A tyrosine sits on one strand of a cupin from Burkholderiales, and a 70-residue minibinder lays a strand of its own alongside it. Two binder helices cover the neighbouring, largely hydrophobic sheet. All structures and outcomes here are computer predictions, and none has been measured.

The target: MPGLPESDNPAPERRIAGNPRRDTWNQVDEEVGRSRLCCGIWRSEPGHWRIEMAAGEHEVFTVLHGRCRVHREDGSFEEASAGEALYIPAGFRGSFEVLEAVTKAYAIVVAQPDCVTAEVPVAATAPVKS

The starting binder: ETLFEALKKALKKLIREYGPNKVDVRFYILADAKDSEMFKLFIQANKEAYKEVYGEDVEFEIFYSKEDNQ

Computed backbone of the complex, before any changes:
């Protein structure tokens, strides 16, 4: 892994359970046309926190180790463990739960057609699935 | 380079370096997005990336609800 990870915890107002340490190795960060592509490796200790995908923010990740759930607002969820992937579309609101410490390989595309001051979401940090 | 090619290249790098080594890849969709162009791009880029790294097609199952318990 080139470089040290960027590490954080869920924002206090987003926490549902625990206060997990999350680590991000963002290996690709490039602009491609009107989109931004971020890809890398993410780890998290067990915990549960609310997430919200920005309007143009899309993520797919594959779990390499551990077990997680992404919960919809209606209480349903999808679970992923090693070898399984989840697609989280733009505008999704719900929560991310880590049941067994997760390592995931993620790819995030931010479709940013005309926003001049777009936030820089690294899904592995604050806005989503960090 | 196109978004598709950039995404595929990045996915191949991750798969090659970190795995998974052998996958029964199951995609779960957390919203009704199956006709989304971005969803289609992600799925196709993943399929091609896995094929190019492993040398053959990898089984993909796509689920549009929380459980396929049946």
């Amino acid at each position: 892994m080139p470089g040290l990870p960027e590490s954080d915890n869920p924002a206090p107002e987003r926490r549902i359970a625990g206060n997990p340490r999350r680590d991000t190795w963002n290996q690709v960060d490039e602009e491609v046309g009107r989109s931004r592509l971020c890809c890398g490796i993410w780890r998290s200790e067990p915990g549960h926190w609310r997430i919200e995908m920005a309007a143009g923010e899309h993520e797919v990740f594959t779990v390499l180790h551990g077990r997680c759930r992404v919960h919809r607002e209606d209480g349903s969820f999808e679970e992923a463990s090693a070898g399984e992937a989840l697609y989280i579309p733009a505008g999704f609101r719900g929560s991310f739960e880590v049941l067994e410490a997760v390592t995931k390989a993620y790819a995030i595309v931010v479709a940013q057609p005309d926003c001049v001051t777009a936030e820089v979401p690294v899904a592995a940090t604050a806005p989503v699935k960090s | 380079e196109t978004l598709f090619e950039a995404l595929k290249k990045a996915l191949k790098k991750l798969i090659r370096e970190y795995g998974p080594n052998k996958v029964d890849v199951r995609f779960y969709i957390l919203a009704d997005a199956k006709d989304s162009e971005m969803f289609k791009l992600f799925i196709q880029a993943n399929k091609e990336a896995y094929k190019e790294v492993y040398g053959e097609d990898v089984e993909f199952e796509i689920f549009y609800s929380k459980e396929d318990n049946q």

Each step makes several mutations in the parent, the best binder so far, and compares the result with it.

## Step 1: Both helices and the strand

Is the A6F, A10Q, F27I, M38R variant worth synthesizing for tighter binding? No, it is predicted to bind far worse. In the parent, the first helix's alanines face the target's V32, V28 and C39, F27 meets its V60 and A85, and M38 its H58 and V109. The variant cannot be placed reliably, so crowding at the alanine sites is only a guess. The parent stays.

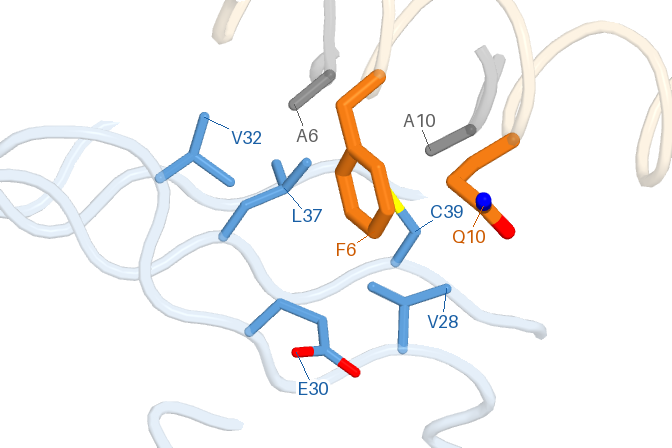
A6F and A10Q near the target's V28, V32 and C39, with old side chains gray, new ones orange and target residues blue. In every panel, a dashed line is a polar contact in that particular model; a bond that most other predictions lack is treated as absent in the text.

## Step 2: First helix and tail

How do L7Y, S65R and K66Y affect binding? Unfavourably: predicted binding suffers, and the parent stands. Y7 reaches further than leucine, to the target's L37, V60 and A107. R65 forms a salt bridge with target E78, but Y66 drops lysine's contact there. The binder's residue 30 also loses its backbone hydrogen bond to target Y87, which may outweigh the gains.

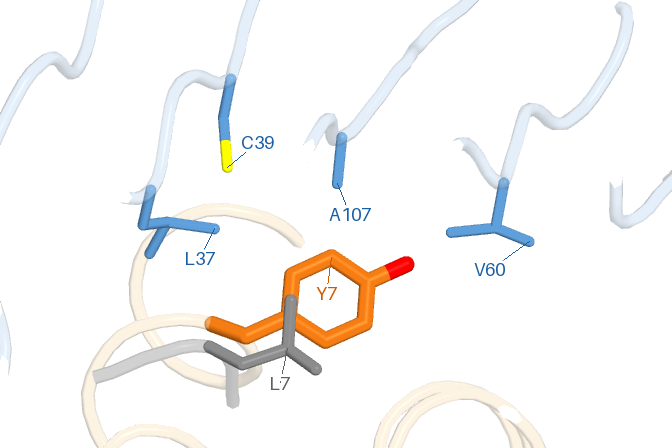
L7Y beside the target's L37, V60 and A107.

## Step 3: Along the first helix

Do A10R, E17Q and Y18F help or hurt? They hurt badly in the prediction and are dropped. R10 adds a salt bridge to target E30, while Q17 loses a faint touch with target Q27 and F18 lacks the hydroxyl that bonded to it. The binder's P20 also leaves target T62 and L64. A bulky arginine may shift the helix, though nothing isolates it.

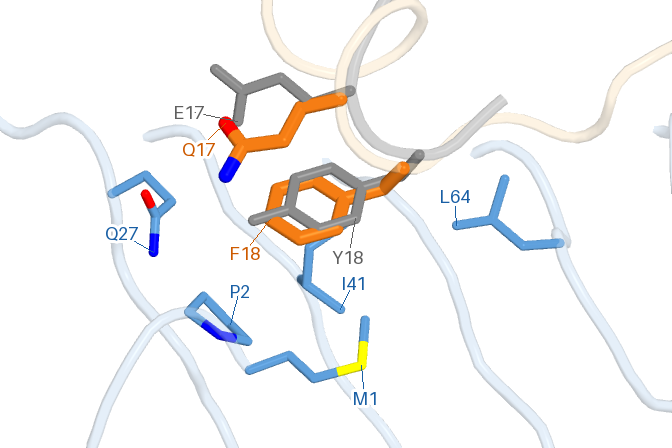
Y18F and E17Q near the target's M1, Q27 and I41.

## Step 4: Loops and second helix

Do V25T, A33L, F42L and K66V strengthen, weaken or preserve binding? They weaken it, by this estimate, so the parent stays. F42 spans the target's H58, E59, V60, Y87, A107 and V109, whereas L42 keeps only Y87, probably for lack of reach. V66 lets go of target E78, L33 adds target P89, and T25 remains peripheral.

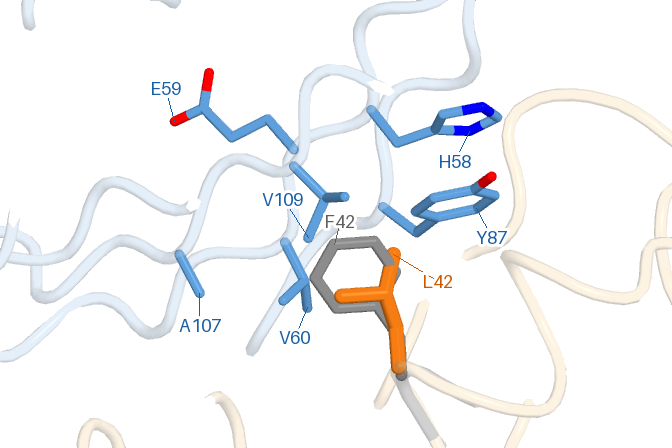
F42L among the target's H58, V60, Y87 and V109.

## Step 5: Moving charges

What do A6K, L7F, R26I and E67N do to affinity? They sharply reduce predicted affinity and are discarded. K6 gains a salt bridge to target E30, and F7 leans on target L37 and A107. I26 gives up arginine's salt bridge to target E84 but keeps the backbone bond to A85, and N67 stays clear of the target. These trades do not readily explain so large a fall.

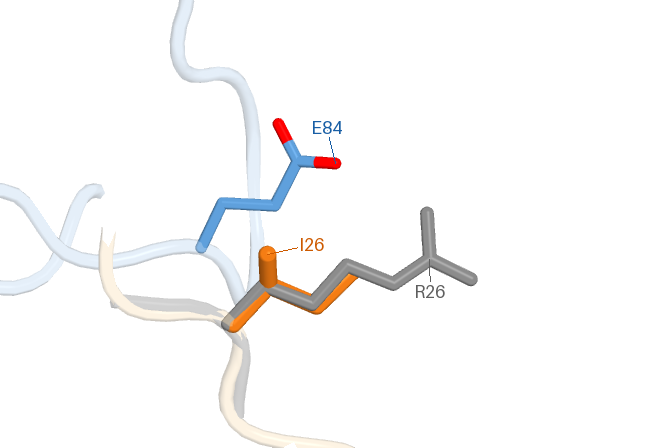
R26I next to the target's E84.

## Step 6: The end of the strand

Is A6G, E17L, L30H worth making? No, it is expected to bind worse than the parent, which remains. L30 nestles among the target's V70, E78, I88 and F92. H30 engages only target R72, suggesting that a polar ring suits this greasy recess poorly. G6 loses target V32 and may loosen the helix, while L17 still just grazes target Q27.

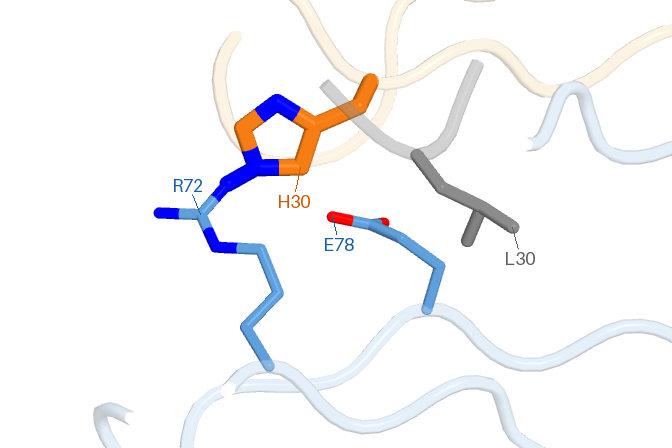
L30H near the target's R72 and E78, with the old binder laid onto the new pose.

## Step 7: Relocating aromatics

What is the effect of V25F, R26W and F42L? Unfavourable: modelled binding declines, and none is kept. F25 gains the target's T62 and G83, while W26 loses the E84 salt bridge. L42 holds target V60 and Y87 but again misses H58, E59 and V109, which hints that leucine underfills this patch.

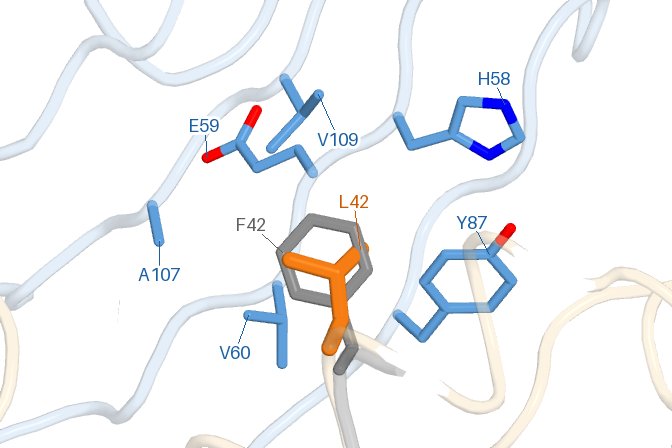
F42L facing the target's H58, E59, V60 and Y87.

## Step 8: Recess and second helix

Do L30A, F39P, Y50R and E67R help or hurt? They hurt predicted binding, leaving the parent in place. A30 keeps its backbone bonds to target R72 and Y87 but vacates the recess, so those bonds alone may not suffice. P39 still meets target Y87, though proline can strain a helix. Both arginines merely skim the target.

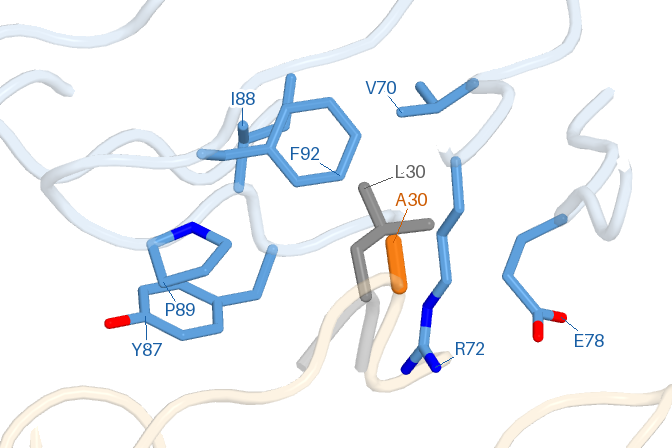
L30A beside the target's V70, I88 and F92.

## Step 9: Two phenylalanines

Would V23S, F39V and F42Q strengthen, weaken or preserve binding? They weaken it greatly, by this estimate, and are set aside. Q42 retains only target V60 from phenylalanine's broad footprint, plausibly because an amide is a poor match for a hydrophobic surface. V39 still touches target Y87, and residue 23 has no lasting contact in either form.

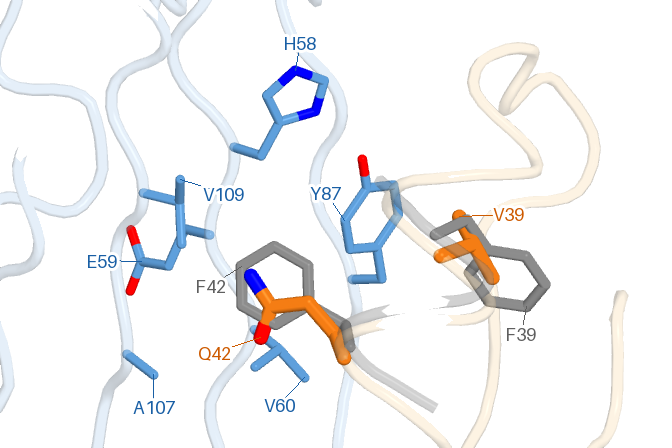
F42Q and F39V near the target's V60 and Y87.

## Step 10: The loop after the strand

What happens to affinity with L30V, A31Q, A33P and F42M? Predicted affinity rises, and this becomes the parent. V30 keeps its backbone bonds and stays in the recess, exchanging target I88 for L86 and Y87. Q31 adds target F92 to alanine's P89 contact, and P33, still against Y87, may stiffen the loop. Flexible M42 loses target Y87 and A107 but holds H58, E59, V60 and V109, as leucine did not. The credit cannot be divided among them.

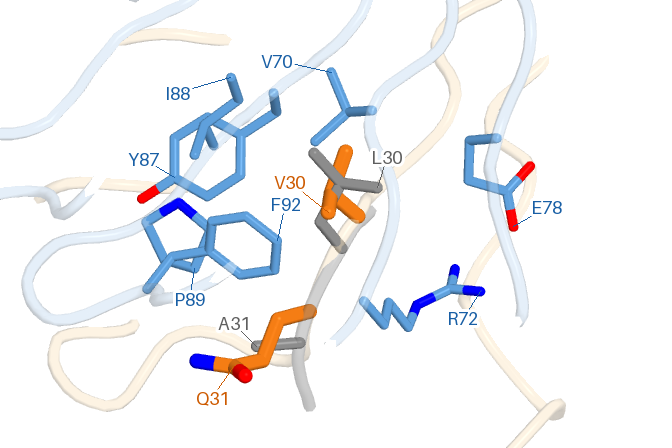
L30V and A31Q by the target's V70, P89 and F92.

## Step 11: Charges at hydrophobic sites

Should we synthesize L7D, E17L, I29R, N69H for tighter binding? No, it probably binds worse in the model's view, so the parent holds. I29 rests against target Y87, which R29 only brushes, and D7 puts a charge against target L37. Both plausibly spoil hydrophobic packing. L17 and H69 make no lasting contact.

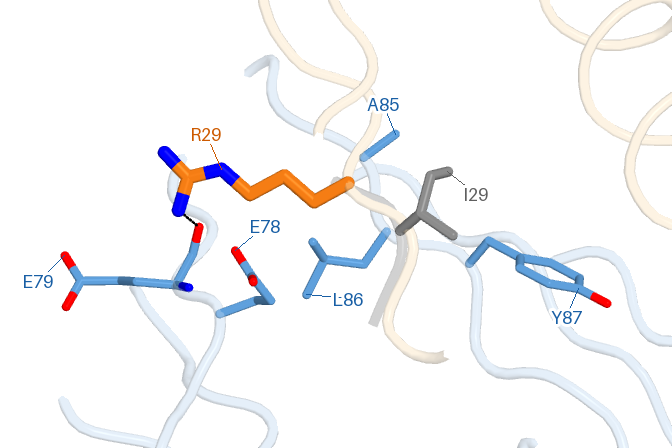
I29R alongside the target's E78 and Y87.

## Step 12: Strand and flanking loops

How would we characterise R26P, Y28R and S65P? Favourable: predicted binding improves, and all three enter the parent. P26 surrenders the salt bridge to target E84, and R28 loses tyrosine's hydrogen bond to it, yet the backbone pairing with A85 and Y87 survives. R28 lies against target E78 and L86, while P65 stays peripheral. Stiffer loops or a positive charge near the glutamates could explain the gain.

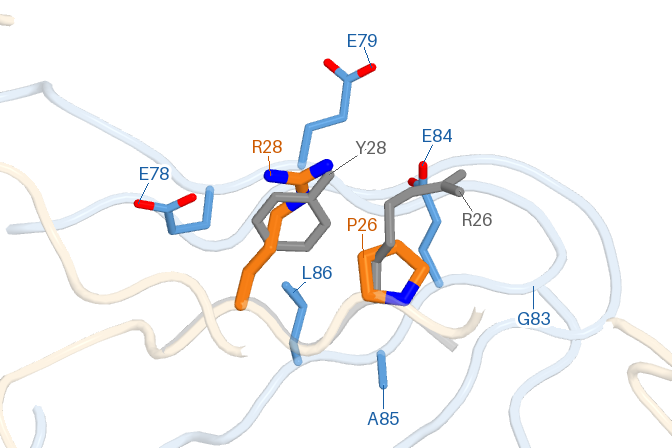
Y28R and R26P along the target's E78, E84 and L86.

## Step 13: Between the helices

Do E1S, L7F, L11Q and N46A help or hurt? They hurt, the model says, and are not retained. S1 removes a like-charge encounter with target E30, and F7 extends beyond L37 to the target's V60, A107 and V109. However, A46 loses target V60, and Q11, still grazing target A107, replaces a leucine that may support the binder's core. More contact from position 7 does not rescue the set.

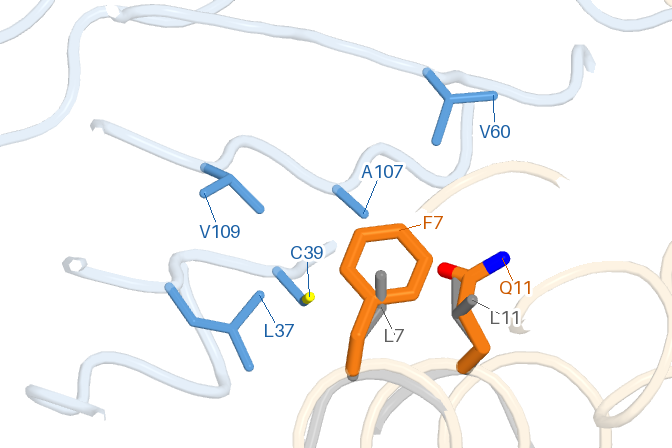
L7F and L11Q facing the target's L37, V60 and A107.

## Step 14: Rings to leucines

Do K22P, F27L and F39L strengthen, weaken or preserve binding? They roughly preserve it, by this estimate, and the parent is unchanged. L27 keeps target A85 and swaps V60 for L86, L39 still meets target Y87, and P22 leaves target G83. Neither aromatic ring appears essential.

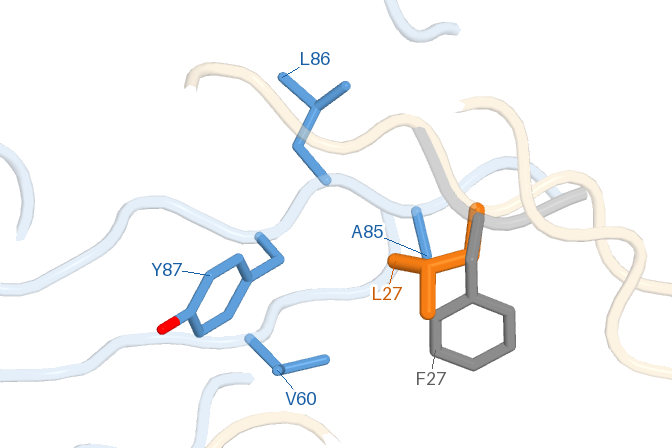
F27L among the target's V60, A85 and L86.

## Step 15: Resizing the helix faces

What do A10F, L14A, Q31N and M42P do to affinity? They greatly lower predicted affinity and go no further. F10 spreads to the target's G40 and A105, while A14 withdraws from G40 and I41. P42 loses target H58, E59 and V109 and probably distorts its helix. N31 keeps glutamine's contacts, so the helices are the likelier source of trouble.

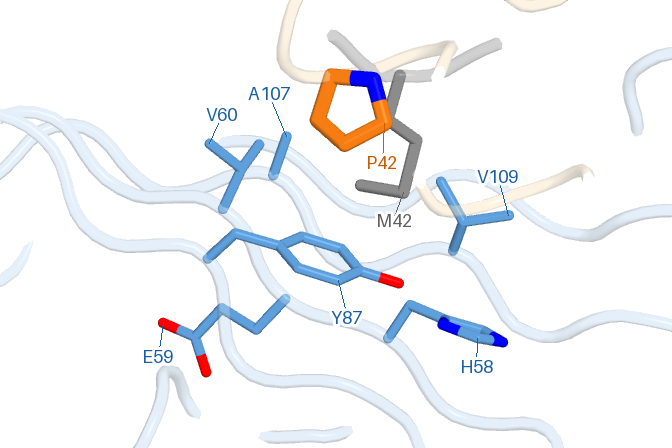
M42P near the target's H58, V60 and V109.

## Step 16: Around a target threonine

Is P20H, Y50H, P65F worth synthesizing? No, it is predicted to bind much worse, and the parent stays. P20 fits against the target's T62, L64 and G83, whereas H20 scarcely reaches that surface. H50 loses tyrosine's hydrogen bond to T62, and F65 settles on target R72. Losing proline's shape at position 20 may be the larger cost.

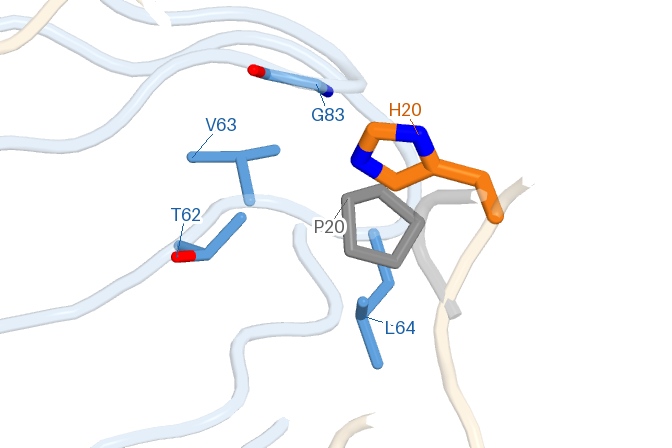
P20H beside the target's T62, L64 and G83.

## Step 17: Trimming side chains

What effect do Y18F, P26A and F27I have? About neutral: predicted binding is unaltered, so the parent is kept. F18 holds target I41 but loses M1, L64 and the Q27 hydrogen bond. A26 keeps its backbone bond while releasing target E84, and I27 keeps target A85 without V60. Y18F and F27I therefore seem unlikely to explain steps 3 and 1 by themselves.

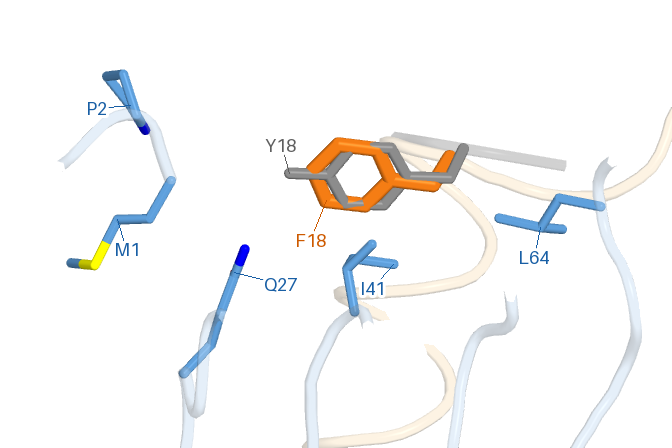
Y18F near the target's M1, Q27 and I41.

## Step 18: A branch and a hydroxyl

Do L14I, V25A and F27Y help or hurt? They hurt predicted binding heavily and are dropped. I14 keeps target G40 but shifts from I41 toward Q27 and C39. Y27 retains target V60 and A85, and A25 remains marginal. Isoleucine's early branch or a buried tyrosine hydroxyl could be responsible, but the contacts do not settle it.

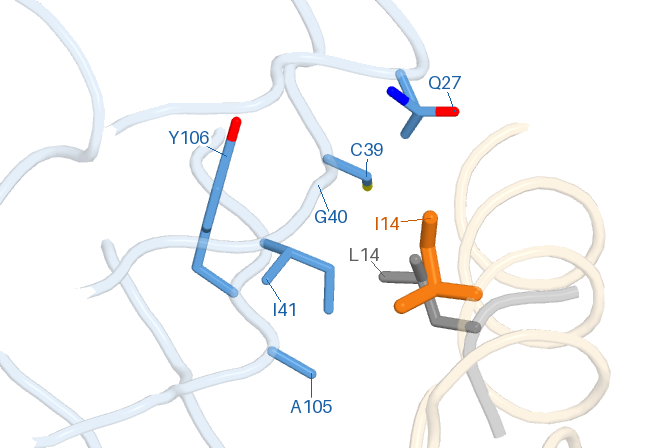
L14I against the target's C39, G40 and I41.

## What this target wants

The best design comes from step 12. It carries R26P, Y28R, L30V, A31Q, A33P, F42M and S65P, and is predicted to bind better than the start, with a confidently modelled interface.

Its sequence: ETLFEALKKALKKLIREYGPNKVDVPFRIVQDPKDSEMFKLMIQANKEAYKEVYGEDVEFEIFYPKEDNQ

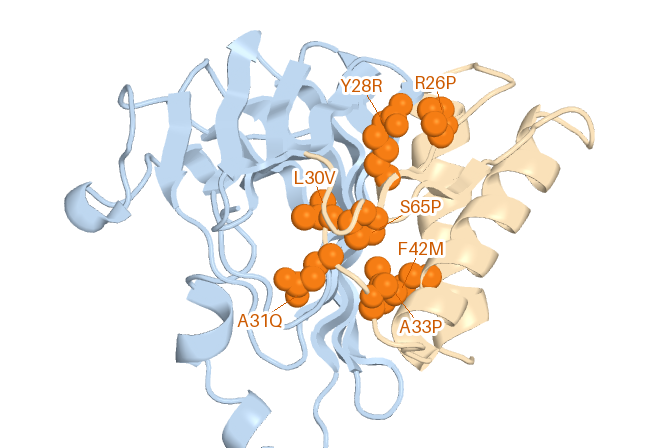
The final complex, with the target pale blue, the binder pale orange and side chains that differ from the start as orange spheres.

The predictions favor a binder strand whose backbone pairs with the target's A85 and Y87, with proline at 26 and arginine at 28 alongside. They favor hydrophobic side chains at 29, against target Y87, and at 30, where valine or leucine occupies the recess by V70 and F92. Position 42 appears to need methionine or phenylalanine to span the target's H58, V60 and V109. Binder positions 18, 27 and 39 tolerate some hydrophobic substitutions.

They also favor keeping the binder's A10 small and its L7, L14 and P20 as they are. Extra bulk on the first helix, new salt bridges to target E30, charges at hydrophobic sites and prolines in the second helix all accompany poorer predictions. Because mutations always come in groups, each preference is an inference.